Our target is arsenate reductase from Bowdeniella, an enzyme that reduces arsenate to arsenite. The site of interest spans loops and short helical stretches, with basic, acidic and small nonpolar side chains.

Here is the target: MSETTIYHNAACSKSRAAMAELAGREVRVINYLATPPSRDELLELLSMLVDEPSALVRRGDSFIAAGLTRADVESAEQVATVLAEHPELMERPVIVARGRAIIGRPTSRVREFLTEG

And here is our starting design, an 89-residue minibinder: SRLARYLRALILVMEEMYERVPDKESPAAEDRVEHIEEAIISLSFYAKKLEADPDNAKLRANARRLIEMIRRVFGEEFAELARRRGALQ

Predicted starting complex, target first:
């Protein structure tokens, strides 16, 4: 079965916009804060990610509140470690299809990704 | 825990601030919307973690830092709405 996966949070407008782009498709929805991905799952996601590993970590006020610095999130291994403990810092949405993963920002990127197939 | 309940009260404040943002889809609103959404998501995360593990010192310290940063970033609008809800009295 060919399946598209989205790492989703309903409080995020970009994540909701990506869900709208996926309407009518068979989609596995992962609420990554309710069911946080393990470190191994994050490493697999990062292996498929088109973007640099560091792009998967949001580095705003919550990142600083967690006591982290840019040096903590340079490699895929570091990012997986940080996000396993701090899933609230995970960039969203993330869309996975056909062995590739993208960060759905801007939302037009999601549309382009879905039509590549 | 008392801190977890406080965090949930702050989520309600942030949700009200979100509703007040004019033209949320405009480029001019983008940074504000992103900041509010991040605050809601992070407050929710800490509230949930502290409900499960209320005496975790690292979680409590990080949550308090987050609260202070939200207070500084959102300023008087946050403070006013929090007062109305009895969250910062």
């Amino acid at each position: 079965m060919s399946e598209t996966t989205i790492y989703h949070n309903a409080a995020c407008s970009k994540s909701r916009a990506a869900m709208a782009e996926l309407a009518g498709r068979e989609v596995r929805v992962i609420n990554y804060l309710a069911t946080p991905p393990s470190r191994d799952e994050l490493l697999e996601l990062l292996s498929m990610l088109v973007d640099e590993p560091s792009a998967l970590v949001r580095r705003g006020d919550s990142f600083i509140a967690a006591g982290l610095t840019r040096a903590d999130v340079e490699s895929a291994e570091q990012v997986a470690t940080v996000l396993a403990e701090h899933p609230e810092l995970m960039e969203r949405p993330v869309i996975v299809a056909r062995g590739r993963a993208i960060i759905g920002r801007p939302t037009s990127r999601v549309r382009e990704f879905l039509t590549e197939g | 825990s008392r801190l977890a309940r406080y965090l949930r009260a702050l989520i309600l404040v942030m949700e009200e601030m979100y509703e007040r943002v004019p033209d949320k889809e405009s480029p001019a609103a983008e940074d504000r919307v992103e900041h509010i959404e991040e605050a809601i998501i992070s407050l929710s995360f800490y509230a949930k973690k502290l409900e499960a593990d209320p005496d975790n010192a690292k979680l409590r310290a990080n949550a308090r830092r987050l609260i202070e940063m939200i207070r500084r970033v959102f300023g008087e609008e946050f403070a006013e709405l929090a007062r109305r809800r009895g969250a910062l009295q």

The binder's second helix lies across target residues including C12, S13, R58 and E88, while its third meets D61, I64, A65 and E85. Every structure and outcome we discuss is a computed view of this interface, and none comes from an experiment.

We begin with two mutations in helix 2, E37→P and K48→R. Binder E37 rests against target C12 and S13, hydrogen bonding to the serine's side chain and backbone, while K48 has no stable partner. The pair is predicted to be strongly deleterious. Neither new residue holds the target, and the binder shifts, its E30 and E34 trading salt bridges with target K14 and R58 for R16 and R92. Proline is the likelier culprit, though this variant cannot separate the two.

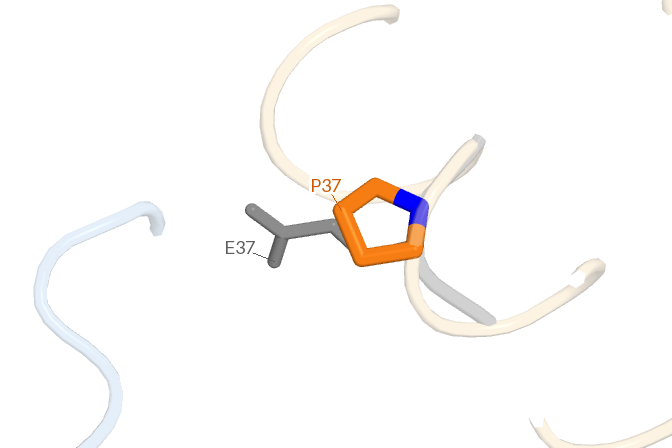
E37→P, with the old binder overlaid on the new pose, the old side chain gray and the new orange; target residues, blue elsewhere, are too distant to appear. The close-ups each come from a single predicted structure, whose polar contacts are dashed; the text goes by what most predictions agree on, which may be fewer bonds.

Now take K48→E alone, reversing the charge of that unengaged lysine. This is predicted to be neutral. Glutamate finds no lasting partner either, which probably explains the indifference, and the starting design remains the current lead.

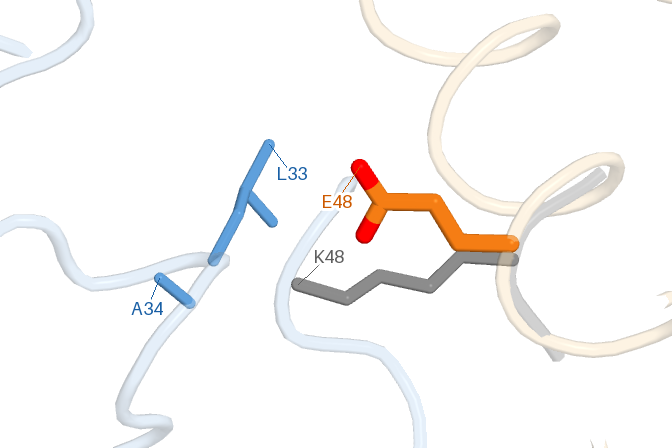
K48→E, with target L33 and A34.

Binder E38, in helix 2, forms a salt bridge with target R58. What happens with E38→H? The prediction is strongly deleterious. Histidine hydrogen bonds to target R58, S62 and R92 and sits against the first two, but it carries no negative charge. Those contacts seem a poor substitute for an ion pair.

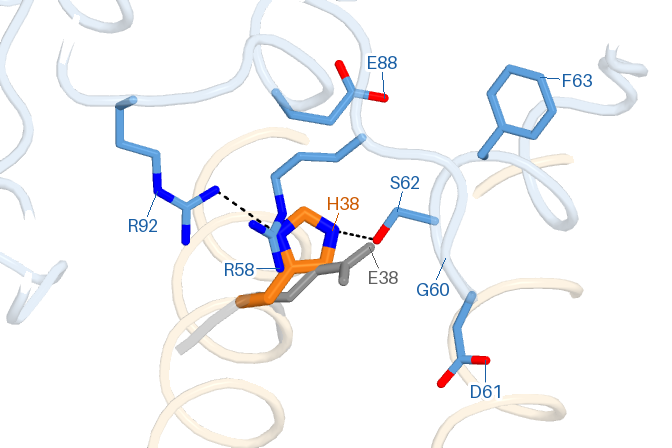
E38→H, with target residues including R58, S62 and R92.

E37→K puts a positive charge where glutamate meets target C12 and S13. It is predicted to be highly deleterious, and the binder can no longer be placed reliably. Lysine's charged tip cannot accept hydrogen bonds, so the hold on S13 is probably lost.

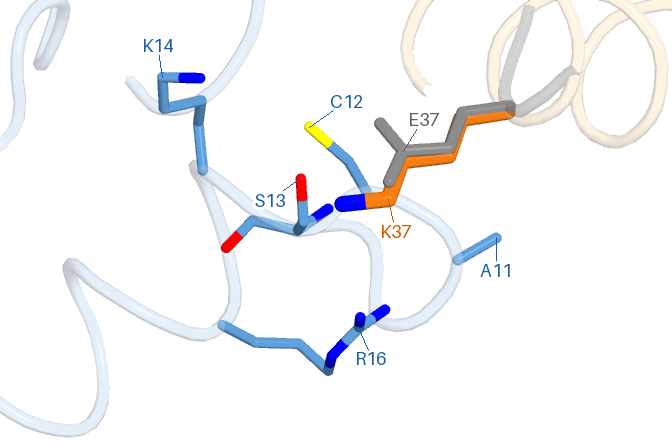
E37→K overlaid on the earlier pose, near target C12, S13 and K14.

The next variant combines E37→R, at that same S13 contact, with Y18→K in helix 1, where tyrosine only grazes target R16. Together they are predicted to be strongly deleterious. No convincing binding arrangement emerges. Arginine plausibly shares lysine's difficulty at position 37, although a contribution from position 18 cannot be excluded.

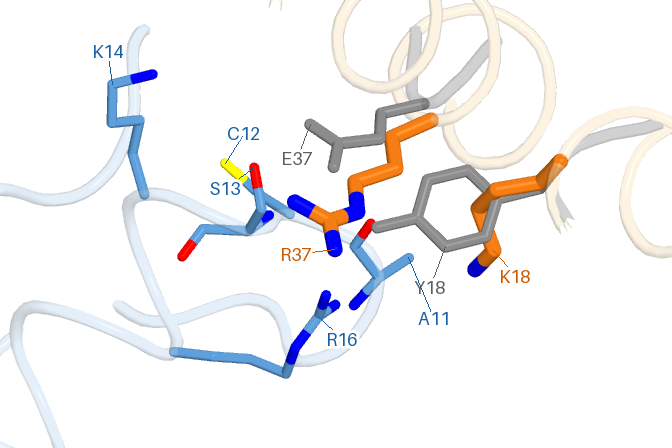
E37→R and Y18→K overlaid on the earlier pose, with target C12, S13 and R16.

Binder E34, also in helix 2, pairs with target K14, R58 and R105, and E34→W replaces it with a large aromatic. The predicted effect is neutral. Tryptophan lies against target R58 and G60, while the old salt bridges disappear, along with that between binder E30 and target K14. Packing may offset the lost attraction, but the mutation is not kept.

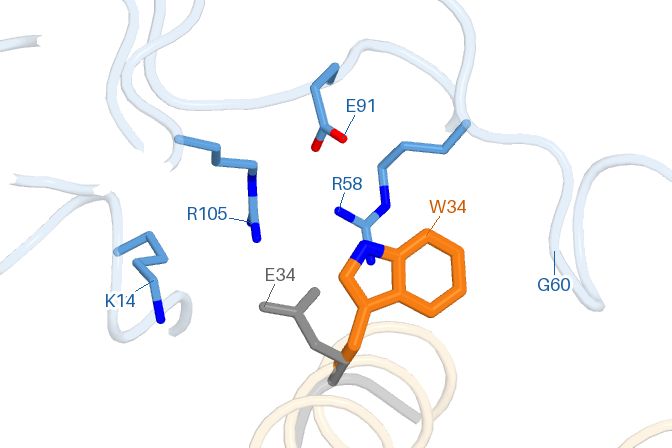
E34→W, with target K14, R58, G60 and R105.

Now E37→P comes alone, removing the side chain that bonds to target S13. It is predicted to be severely deleterious, leaving no dependable pose. So proline needs no help from K48→R to do damage. It lacks the carboxylate and may also distort the helix.

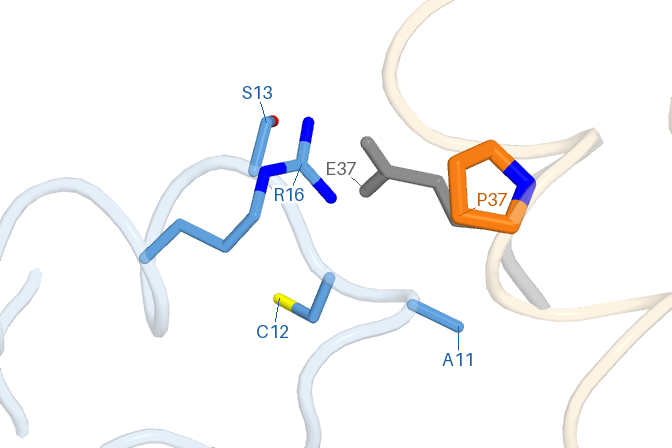
E37→P overlaid on the earlier pose, beside target A11, C12 and S13.

E37→D keeps the charge facing target C12 and S13 and shortens the side chain by one carbon. This, too, is predicted to be strongly deleterious. Aspartate merely brushes target A11, C12 and R92, and binder I41 loses its contact with A11. Charge apparently is not enough: the carboxylate has to reach S13.

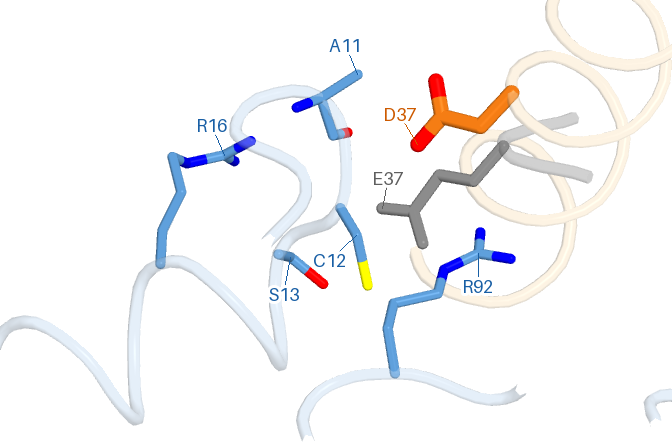
E37→D, with target A11, C12, S13 and R92.

One helical turn along, binder I41 nestles against target N9 and A11. Consider I41→F. We get a strongly deleterious prediction, with no trustworthy placement of the binder. The aromatic ring may be too bulky for this spot on the loop.

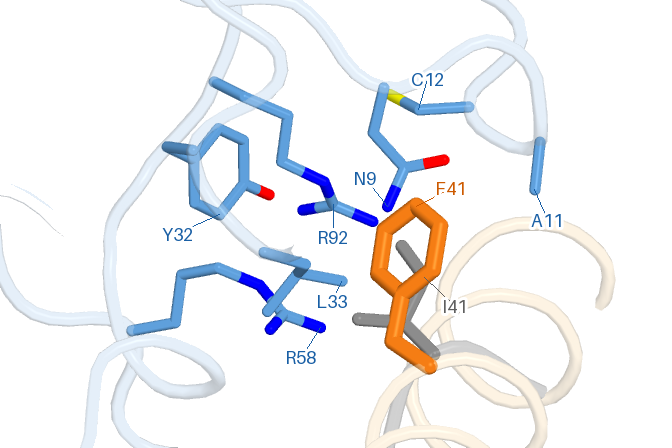
I41→F, with target residues including N9, A11 and C12.

I41→L offers target N9 and A11 a side chain of isoleucine's size, branched differently. It is predicted to be highly deleterious as well, and again the pose is uncertain. Bulk alone cannot explain both results, so isoleucine's particular shape, branching close to the backbone, probably matters.

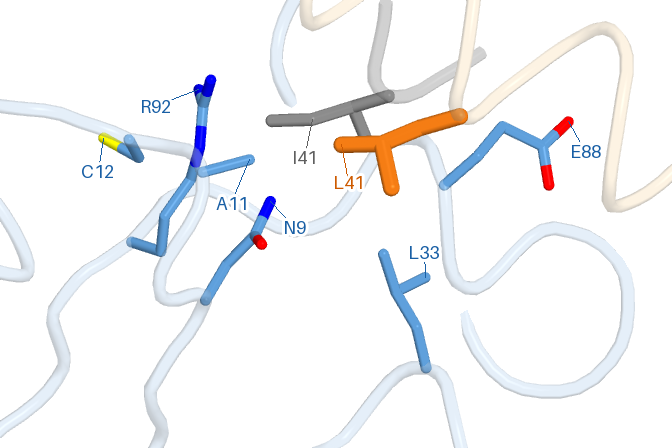
I41→L, with target N9, A11, C12 and L33.

With E34→Q, the glutamate pairing with target K14, R58 and R105 becomes an uncharged amide. The mutation is predicted to be deleterious. Glutamine only skims those residues. Since tryptophan is tolerated here, the likely problem is losing the charge without gaining any packing in return.

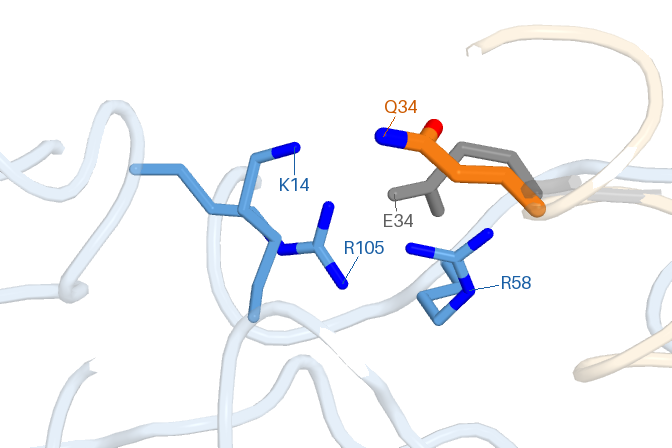
E34→Q, with target K14, R58 and R105.

Over in helix 3, binder R65 leans on target A65 and hydrogen bonds to its backbone. For R65→W, the prediction is strongly deleterious. Tryptophan still touches the alanine, but the hydrogen bond goes, and binder M69 loses target I64. Arginine's flexible reach may supply a donor where a rigid ring cannot.

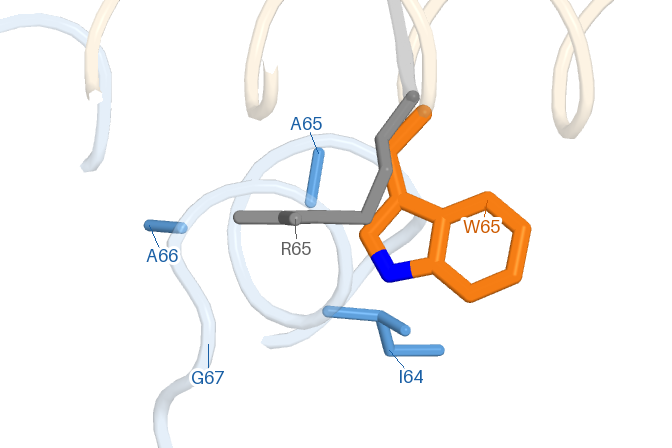
R65→W, with target I64, A65 and A66.

L59→K changes a helix 3 leucine that makes no persistent contact with the target. It is predicted to be beneficial. The lysine forms a salt bridge with target E85, and binder E37 and L66 gain packing against target A11 and A65, respectively. Matching a nearby acid probably drives the gain, and this variant becomes the current lead.

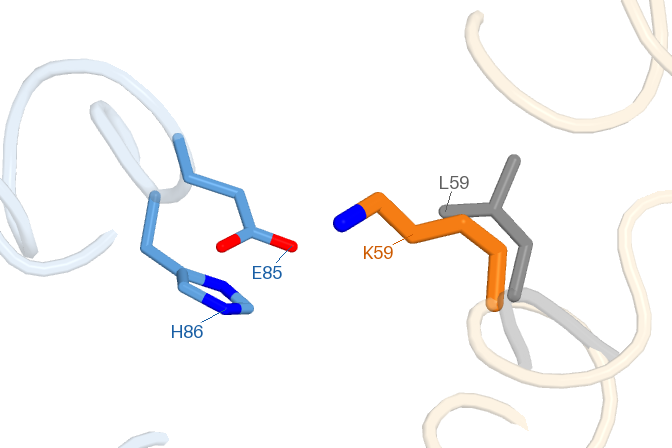
L59→K, with target E85 and H86.

On that background come F45→Y and A79→E. Binder F45, in helix 2, covers target P87 and E88, while A79, in helix 4, has no regular contact. The combination is predicted to be beneficial. Tyrosine preserves the packing, and E79 stays unengaged. Binder Y46 now hydrogen bonds to target E88, and K59 to the backbone of E85, while the packing just gained by E37 and L66 fades, as does a hydrogen bond from binder E38 to target S62. The new bonds may outweigh those losses, but we cannot credit either mutation alone. Both are carried forward.

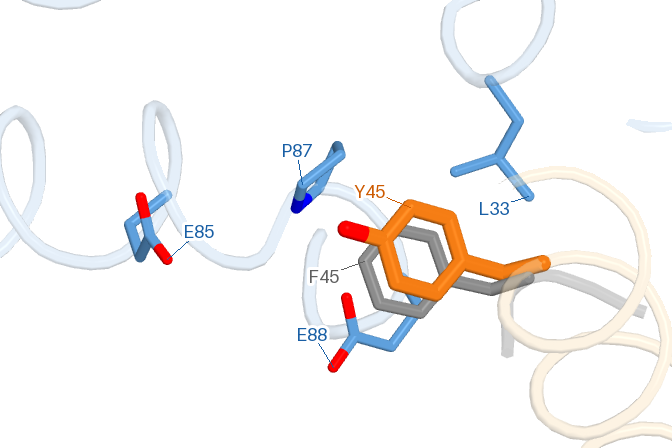
F45→Y, with target E85, P87 and E88.

Next we have E34→D with M69→I. In the current lead, E34 pairs with target K14 and R105, and M69, in helix 3, contacts target D61, I64 and A65. Here the prediction is beneficial. Aspartate pairs with R58 and R105, and isoleucine keeps methionine's partners. Binder E38 gains hydrogen bonds to the backbone of target D61 and S62, and binder L66 returns to A65. The shorter side chains may let the helices settle more snugly, though their separate contributions are unknown. Both join the current lead.

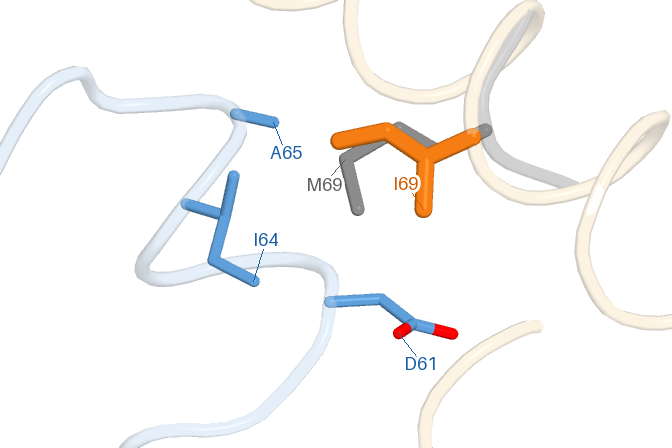
M69→I, with target D61, I64 and A65.

D34→V and E38→F make two acidic positions hydrophobic. Binder D34 pairs with target R58 and R105, while E38 engages R58 and the backbone of D61 and S62. This variant is predicted to be strongly deleterious, with no well-defined pose. Removing both acids probably leaves the arginines without partners, though we cannot apportion the blame. Neither mutation is kept.

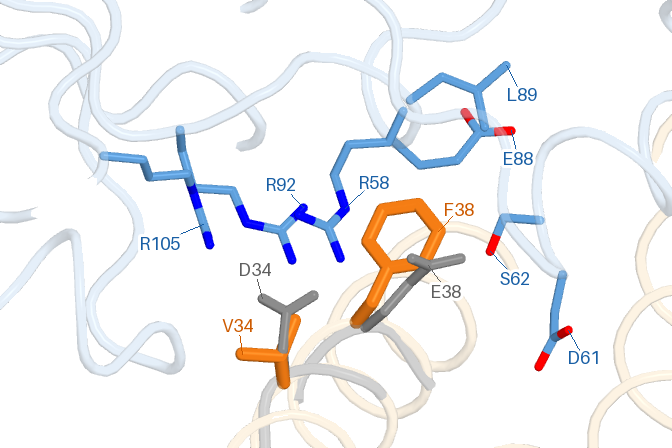
D34→V and E38→F overlaid on the earlier pose, with target R58, D61, S62 and R105.

The best design, then, carries E34→D, F45→Y, L59→K, M69→I and A79→E. It is predicted to be far better than the start, with a confidently modelled interface.

Here is its sequence: SRLARYLRALILVMEEMYERVPDKESPAAEDRVDHIEEAIISLSYYAKKLEADPDNAKKRANARRLIEIIRRVFGEEFEELARRRGALQ

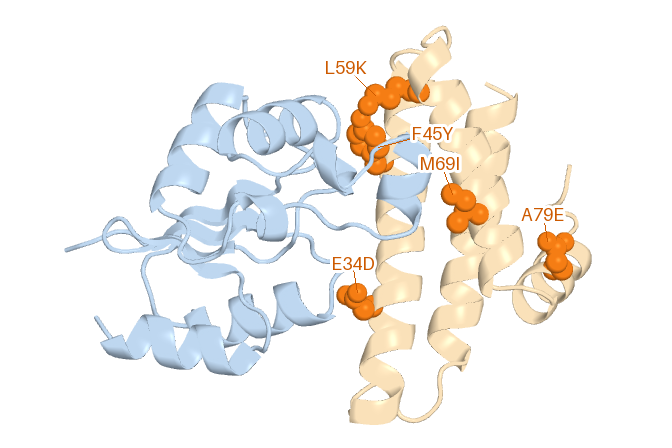
The final complex, with the target pale blue, the binder pale orange and the mutated side chains as orange spheres.

So what does this target want from a binder? In helix 2, the predictions favor a glutamate at 37 to reach target S13, another at 38 to pair with target R58, and isoleucine at 41 against target N9, A11 and C12. Position 34 is more forgiving, accepting an acid for the basic patch or a tryptophan that packs there. The best design also keeps an aromatic ring at 45 over target P87 and E88.

In helix 3, they favor lysine at 59 for target E85, arginine at 65 for the backbone of target A65, and a hydrophobic side chain at 69 against target I64 and its neighbors. They argue against shortening E37, reversing its charge or replacing it with proline, against removing the acid at 38 or reshaping I41, and against glutamine at 34 or tryptophan at 65.